# Reading an antibody interface on a Bifidobacterium sugar transferase

Our target is a sugar transferase from Bifidobacterium, possibly just one domain of it: MAIIINDYQPKGDETVEVQFPGSKTRYKVKSPDALTIGDLRAITSGDIDCFYTLFPAEAHPLLDQLHPEQLNGFITAWTGSPKD

Our starting binder is an antibody Fv: VH: QVQLQQSDAELVKPGASVKISCKASGYNTILYPIHWVKQKPEQGLEWIGYIIPFNSLIKYNEKFKGKATLTADKSSSTAYMQLNSLTSEDSAVYFCKMKRYSYWGQGTTLTVSS VL: DIVMTQSQKFMSTSLGNRVSVTCKASQNVDDDVAWFQQKPGQSPKTLIYSASTRHSGVPDRFTGSGSGTDFTLTINNVQSEDLAEYFCQQDYSVPVTFGGGTKLEIK

Computed backbone of the complex, before any changes:
Amino acid sequence: MAIIINDYQPKGDETVEVQFPGSKTRYKVKSPDALTIGDLRAITSGDIDCFYTLFPAEAHPLLDQLHPEQLNGFITAWTGSPKD
Amino acid sequence: QVQLQQSDAELVKPGASVKISCKASGYNTILYPIHWVKQKPEQGLEWIGYIIPFNSLIKYNEKFKGKATLTADKSSSTAYMQLNSLTSEDSAVYFCKMKRYSYWGQGTTLTVSS
Amino acid sequence: DIVMTQSQKFMSTSLGNRVSVTCKASQNVDDDVAWFQQKPGQSPKTLIYSASTRHSGVPDRFTGSGSGTDFTLTINNVQSEDLAEYFCQQDYSVPVTFGGGTKLEIK
Repeated sequence: MAIIINDYQPKGDETVEVQFPGSKTRYKVKSPDALTIGDLRAITSGDIDCFYTLFPAEAHPLLDQLHPEQLNGFITAWTGSPKD
Repeated sequence: QVQLQQSDAELVKPGASVKISCKASGYNTILYPIHWVKQKPEQGLEWIGYIIPFNSLIKYNEKFKGKATLTADKSSSTAYMQLNSLTSEDSAVYFCKMKRYSYWGQGTTLTVSS
Repeated sequence: DIVMTQSQKFMSTSLGNRVSVTCKASQNVDDDVAWFQQKPGQSPKTLIYSASTRHSGVPDRFTGSGSGTDFTLTINNVQSEDLAEYFCQQDYSVPVTFGGGTKLEIK
């Protein structure tokens, strides 16, 4: 008897759009609920650059220009945490 | 389904410190803030702060800076709150909660006895 | 700090009635309001989050409404097990703040 893994049923928006300072480009980033087990392993592996895996490679130079406070602001918004 | 399990009740003497734990079960729990809330008998709820275990981003209620220290261990999906220099005013039930799944821990009663 | 005000400290009603618990924020909190039920000796239980979304397992006689500054928890067809205290909470901004609570009595 086979075990069948059913298709994932979406429960809300699977991505959010992120716009960096000084850019009109909006990048699609998976919402926290949309992360697969593979995504979670990448984020939790102890890699100090775990946030970069959320973004396509062309956005990485924009990430490099963020101050830590700007990255924390993104994490706050992305997780639905209370604002400052 | 996410559940939050807190450590057992504590009876301690004034001046001591205590560390209360809150273990989250389930996937993706380290991505979301774990909040800590104080409730004294016949009093309202006071927010202490939150920590996001994934990156240890912490926010404190200014009233509790110096009193509470929040930490987390993402490998065990456990958040911790240490309370220092305990007085009778710290006697309360302490809850952890998670917004994403709208769960409260069962509460940890702290009694600071003279 | 955003003050969450529940102007009704106590409410009394009969079984089967409809009651509304109100909560006012001192400034805009969008829909970042939750409602909790707490019975004596127990931890709070979430009823409503995001102002109007019912938490899993909560009977549909509990409904939440409002946005911005004015929020309402409505309990239809009040049951004996609804004897509890009800709190609102905003988590729009830090510090997270709670309403003072409304105790529902059933006569």

The site has a helical face, including the target's P32, D33, L40, I43, F51 and T79, and a tail running from G80 to D84. VH covers the helices, and both antibody chains hold the tail.

The structures are models, so take every effect on binding as a prediction, not a measurement. Numbering runs sequentially along each chain. Antibody residues carry a VH or VL label, and unlabeled contact partners belong to the target. We compare each variant with the best design so far, called the reference.

## VL Y92D

In our computational screen, VL Y92D is predicted to leave binding about unchanged. This CDR-L3 position makes a backbone-to-backbone hydrogen bond with the target's K83. Aspartate keeps it and adds a salt bridge, but neighboring VL S93 loses its K83 contact. The new charge pair brings no net benefit, so we keep tyrosine.

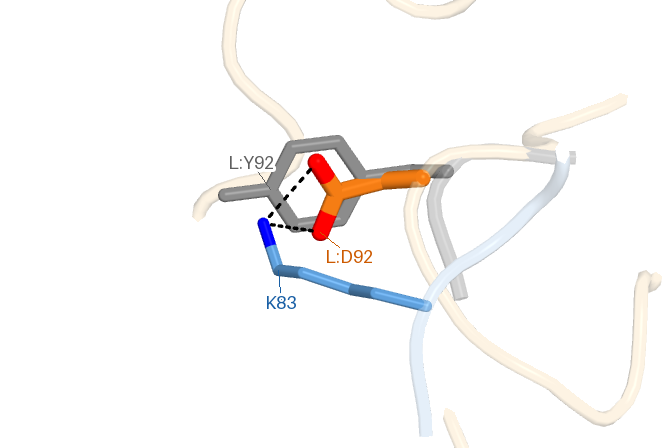
VL Y92D beside the target's K83, with the old side chain gray, the new one orange and target residues blue. Dashes in these pictures mark polar contacts in a single prediction; the text goes by what most predictions agree on, which may be fewer bonds.

## VH P33K/Y50F/F54S/L57G

With VH P33K/Y50F/F54S/L57G, predicted binding goes down sharply. In the reference, VH P33 and VH Y50 meet the target's tail, VH F54 lies against I43 and F51, and VH L57 touches N72. The variant cannot be placed reliably. Stripping away nonpolar surface may contribute, but we cannot single out a substitution.

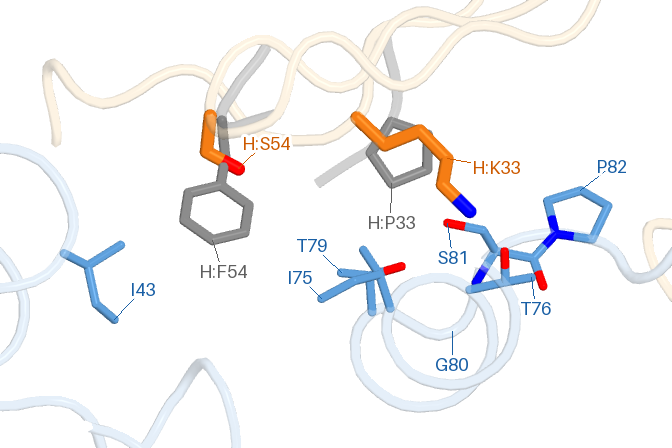
VH P33K and F54S, laid onto the earlier pose, near the target's I43, T79, S81 and P82.

## VH I30H/N55I with VL D91Y/V94L

The complex bearing VH I30H/N55I and VL D91Y/V94L is likely looser than the reference. Originally, VH I30 touches T44 and VL V94 holds the tail from P82 to D84, while the other two positions only graze the target. Again the pose is uncertain, so contacts cannot explain the decline.

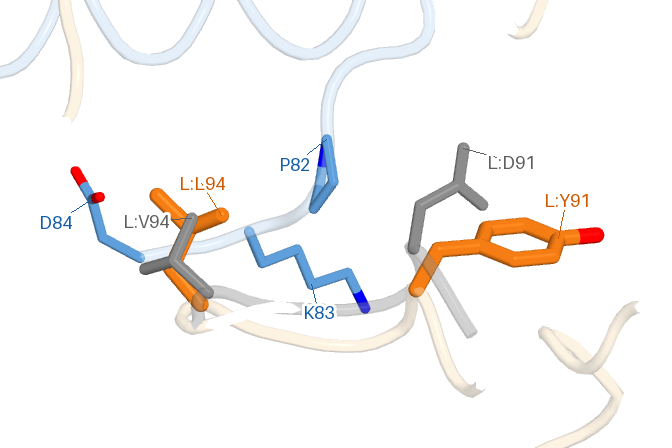
VL V94L and D91Y with the target's P82, K83 and D84.

## VH Y50M

Our screen predicts that VH Y50M strengthens binding. In CDR-H2, methionine lies against the target's S81 and P82, just as tyrosine does. The differences are nearby: VH K59 gains hydrogen bonds to T76 and the P82 backbone, and VH F54 reaches T44, although VH P33 loses S81. A slimmer, flexible side chain may let the tail settle better. This becomes our reference.

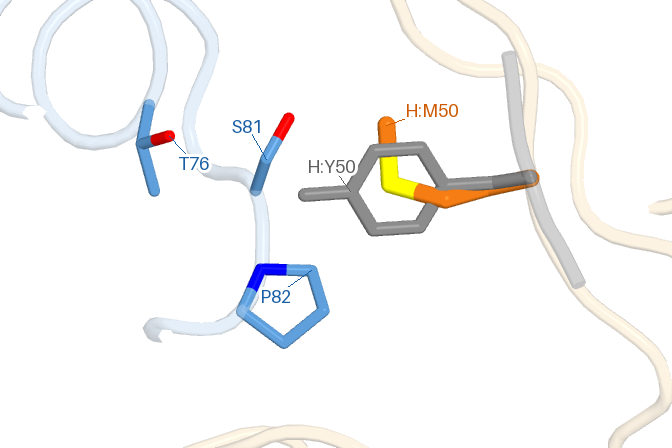
VH Y50M with the target's T76, S81 and P82.

## VH R100K

With VH R100K, predicted binding stays roughly put. Either positive side chain forms a salt bridge from CDR-H3 to the target's D33, which suggests that arginine's particular shape is dispensable. VH Y27 picks up I37 without evident benefit, and the reference stands.

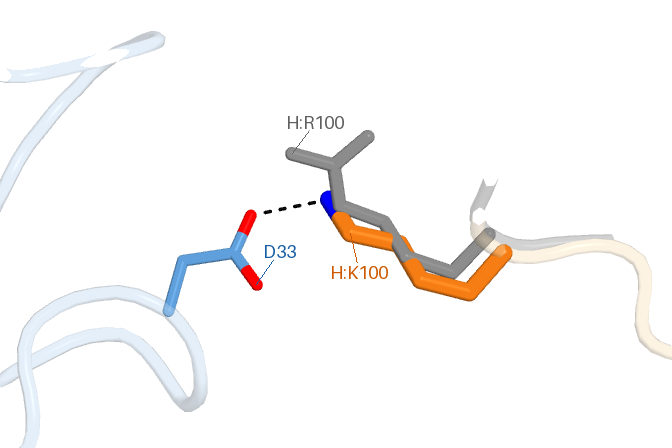
VH R100K with the target's D33.

## VH N28R

The complex bearing VH N28R is likely tighter than the reference. Asparagine in CDR-H1 hydrogen-bonds to the target's P32 backbone and touches L40. Arginine rests against D33 and bonds to the backbone at P32, D33 and L35. Its long reach and broad hydrogen-donating tip plausibly suit that cluster of carbonyls. Elsewhere, VH K74 gains a bond to the T44 backbone, while VH F54 loses T44. We carry arginine forward alongside VH M50.

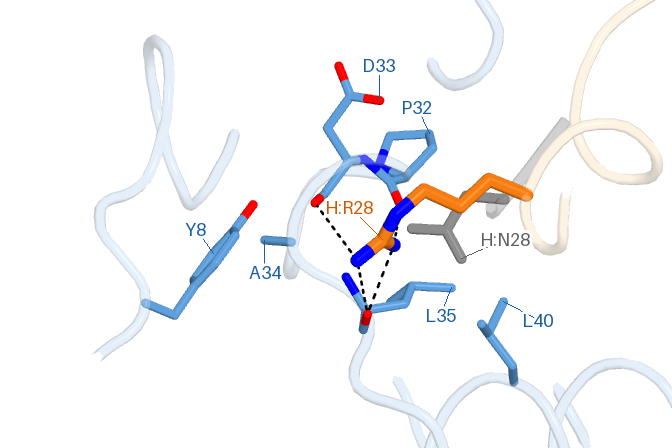
VH N28R with the target's P32, D33, L35 and L40.

## VL D91T

VL D91T is predicted to leave binding much as it is. Aspartate and threonine both merely brush the target's P82, so removing the charge seems to matter little. VL V94 loses its packing against K83, and we keep the reference.

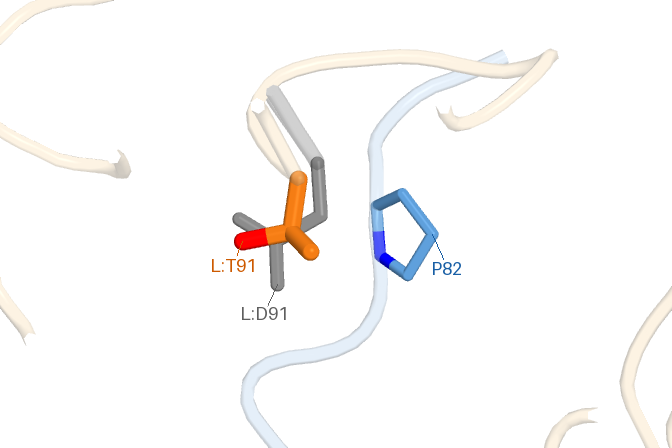
VL D91T with the target's P82.

## VH K59Y

With VH K59Y, predicted binding falls steeply. Lysine ties the target's helix to its tail, hydrogen-bonding to T76 and the P82 backbone and forming a salt bridge with D84. Tyrosine holds only T76. The pose shifts, VH H35 and VH M50 lose the tail, and new contacts elsewhere do not compensate. The lysine appears to help position the whole tail, so it stays.

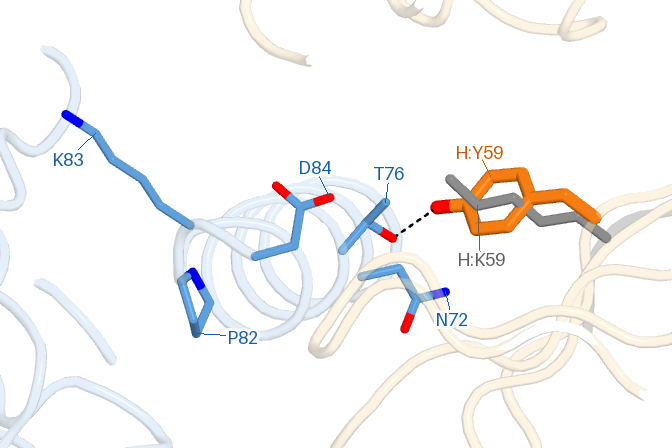
VH K59Y with the target's T76, P82 and D84.

## VH R28K

The complex bearing VH R28K is likely about as tight as the reference. Lysine keeps the backbone bonds to the target's D33 and L35, loses the one to P32, and touches L40. A long, positive hydrogen-bond donor seems to be enough. With nothing gained, we retain arginine.

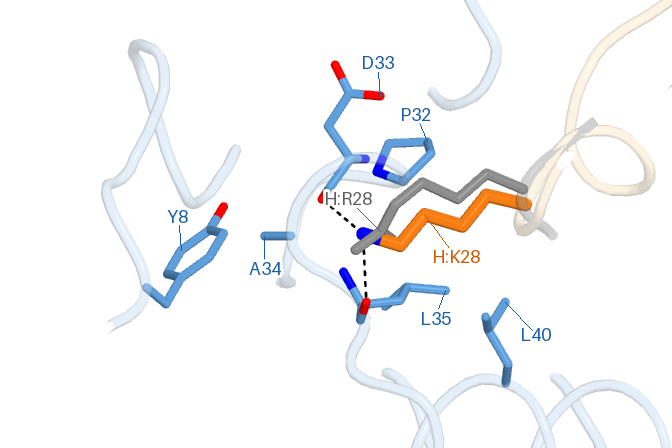
VH R28K with the target's P32, D33, L35 and L40.

## VH R28H/Y32S/F54Y with VL S93D

In our screen, VH R28H/Y32S/F54Y with VL S93D is predicted to weaken binding greatly. Histidine touches L40 but makes none of arginine's backbone bonds. Serine gives up tyrosine's hold on P32 and D33, and VH Y54 keeps F51 but loses I43. VL D93 does gain a salt bridge to K83. The losses around the target's D33 are a plausible cause, though these substitutions are not separated.

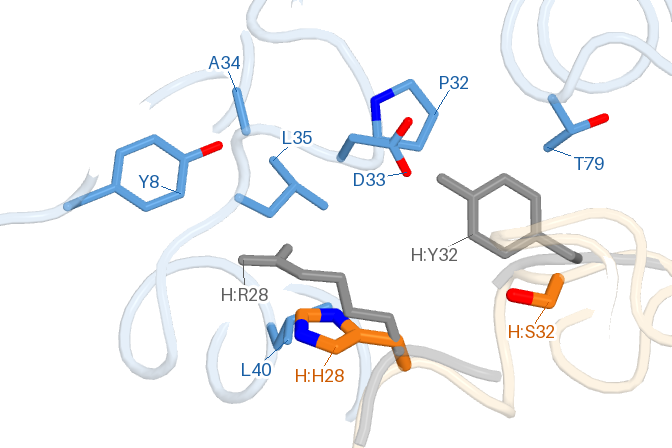
VH R28H and Y32S with the target's P32, D33, L35 and L40.

## VH Y32L/M50F/F54Y with VL V96I

Predicted binding drops sharply with VH Y32L/M50F/F54Y and VL V96I. These positions normally meet the target's P32 and D33, its I43 and F51, and its tail around P82. The chemistry looks fairly conservative, yet no trustworthy pose emerges, and the cause remains open.

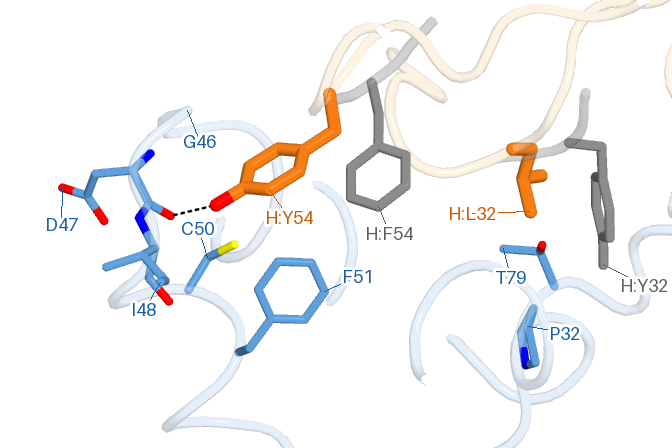
VH F54Y and Y32L with the target's P32, C50 and F51.

## VH R28G/N55L/R100K with VL V94L

The complex bearing VH R28G/N55L/R100K and VL V94L is likely far looser than the reference. Glycine abandons arginine's backbone bonds. VH L55 gains packing against F51, but VH F54 loses it. VH K100 keeps the D33 salt bridge, and VL L94 keeps the K83 backbone bond with less packing. Losing VH R28 is a reasonable suspect, but VH M50 and VH K59 also lose contacts.

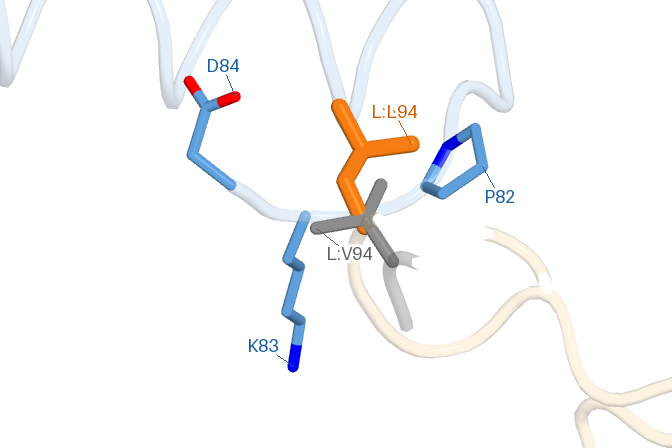
VL V94L with the target's P82, K83 and D84.

## VH L31T/I52R/F54L/K99L

Our screen predicts much weaker binding for VH L31T/I52R/F54L/K99L. In the reference, VH L31 nestles against P32, L35 and L40, VH I52 against T79, and VH F54 against I43 and F51, while VH K99 skims G80. Putting polar or charged groups into such packing could be costly, but with no dependable pose, that is conjecture.

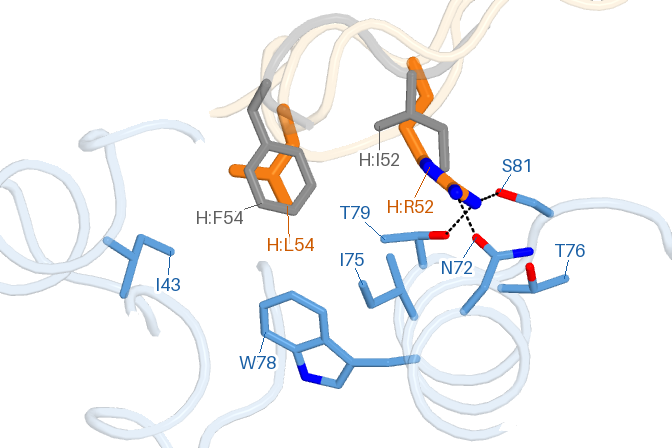
VH I52R and F54L with the target's I43, I75, W78 and T79.

## VH Y32L

With VH Y32L alone, predicted binding goes down. Leucine still touches the target's P32 but cannot make tyrosine's hydrogen bond to D33. Nearby, VH R28 and VH L31 both lose P32, and gains elsewhere fall short. Tyrosine seems to supply a polar contact while also steadying CDR-H1, so we keep it.

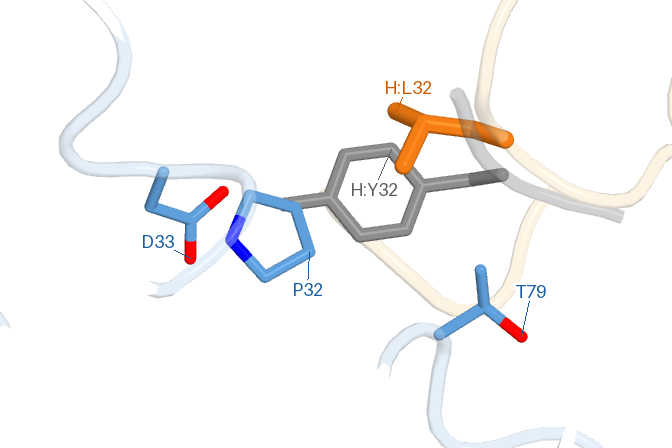
VH Y32L with the target's P32, D33 and T79.

## VH F54L

The complex bearing VH F54L is likely little different from the reference. Leucine covers the target's I43 and F51, as phenylalanine does, and adds T44. Meanwhile, VH K74 loses its T44 bond, and VH R100 comes near the like-charged K11. This patch appears to accept nonpolar bulk without a ring. The reference holds.

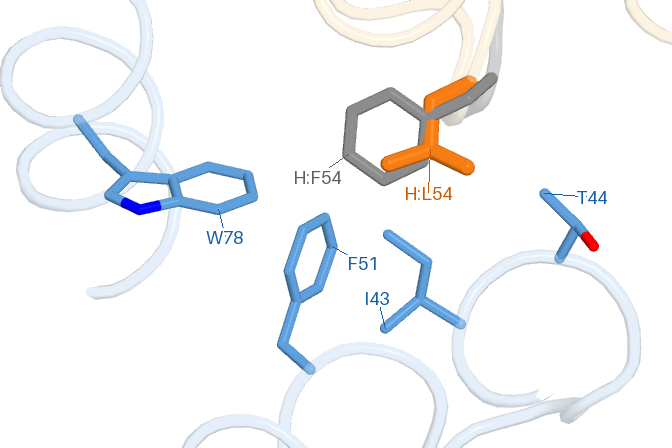
VH F54L with the target's I43, T44, F51 and W78.

## VH R28Y/N55P/R100K with VL D91N

VH R28Y/N55P/R100K with VL D91N is predicted to weaken binding substantially. VH P55 settles against F51 and I75, VL N91 bonds to the G80 backbone, and VH K100 keeps its salt bridge. But VH Y28 has no lasting contact with the target. As with histidine and glycine there, the backbone bonds vanish, which is suggestive, although each comes with other substitutions.

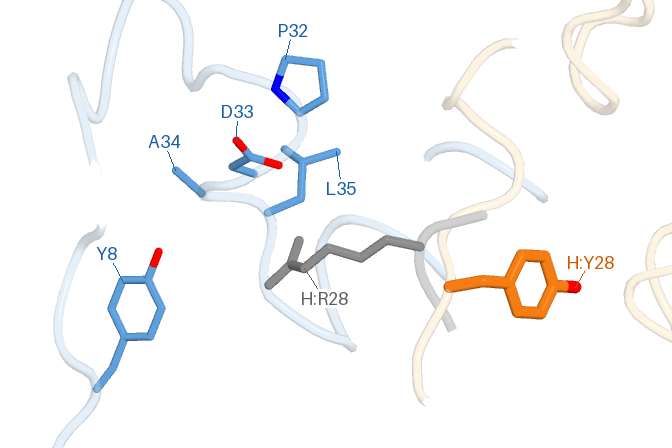
VH R28Y with the target's P32, D33 and L35.

## VL V94Q

With VL V94Q, predicted binding falls a long way. Valine lies along the target's P82, K83 and D84, with a backbone bond to K83. Glutamine sustains none of this, and VH K59 loses its packing against D84. Notice that a side-chain change can cost a backbone bond, perhaps because compact valine seats the tail in a way glutamine cannot. Valine stays.

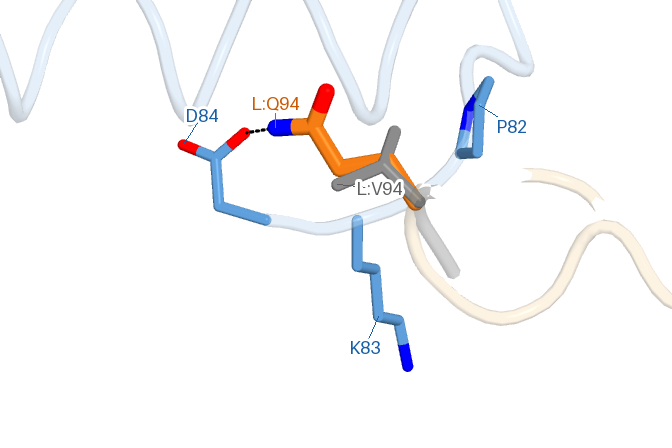
VL V94Q with the target's P82, K83 and D84.

## VH N55A/L57Q/R100H with VL S93R

The complex bearing VH N55A/L57Q/R100H and VL S93R is likely tighter than the reference. Alanine fits against the target's F51 and I75, which asparagine only grazes. Glutamine keeps leucine's I75 contact and adds a hydrogen bond to the N72 backbone. Histidine trades the D33 salt bridge for a hydrogen bond, and VL R93 keeps K83 while bonding to the D84 backbone. Closer packing and new backbone bonds may outweigh the losses, which include the VH K74 bond to T44. No substitution earns the credit alone, and we keep all four.

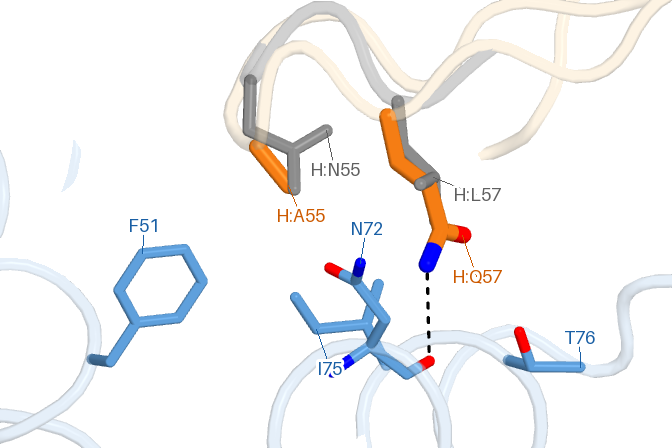
VH L57Q and N55A with the target's F51, N72, I75 and T76.

## What the target asks of a binder

That variant is our best overall, combining VH N28R/Y50M/N55A/L57Q/R100H with VL S93R. Its modeled interface is confident, and it is predicted to bind far better than the start.

The final sequence is: VH: QVQLQQSDAELVKPGASVKISCKASGYRTILYPIHWVKQKPEQGLEWIGMIIPFASQIKYNEKFKGKATLTADKSSSTAYMQLNSLTSEDSAVYFCKMKHYSYWGQGTTLTVSS VL: DIVMTQSQKFMSTSLGNRVSVTCKASQNVDDDVAWFQQKPGQSPKTLIYSASTRHSGVPDRFTGSGSGTDFTLTINNVQSEDLAEYFCQQDYRVPVTFGGGTKLEIK

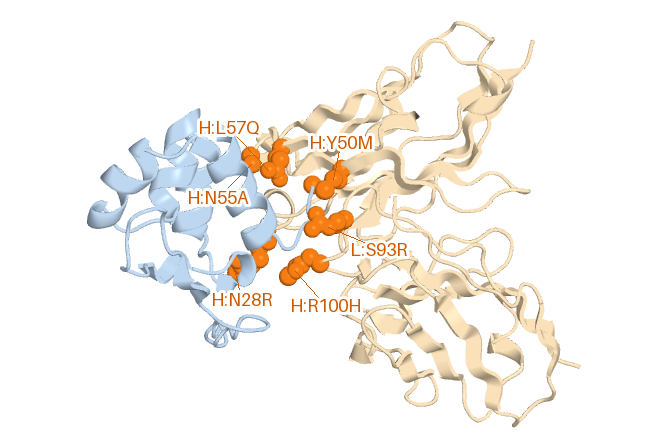
The final complex, with the target pale blue, the binder pale orange and side chains that differ from the start as orange spheres.

Around the target's P32 to L35, the predictions favor a long positive donor at VH 28, arginine or lysine, with tyrosine at VH 32 and a polar partner for D33 at VH 100. Across the helical face, they favor nonpolar packing from VH L31, VH I52 and phenylalanine or leucine at VH 54. VH A55, VH Q57, VH H100 and VL R93 are supported only as a group.

At the target's tail, they favor flexible methionine at VH 50, lysine at VH 59 and compact valine at VL 94, with CDR-L3 pairing against the K83 backbone. They argue against tyrosine at VH 59, glutamine at VL 94, and giving up the hydrogen bonds of VH 28 or VH 32. And they offer no reward simply for adding a salt bridge to K83.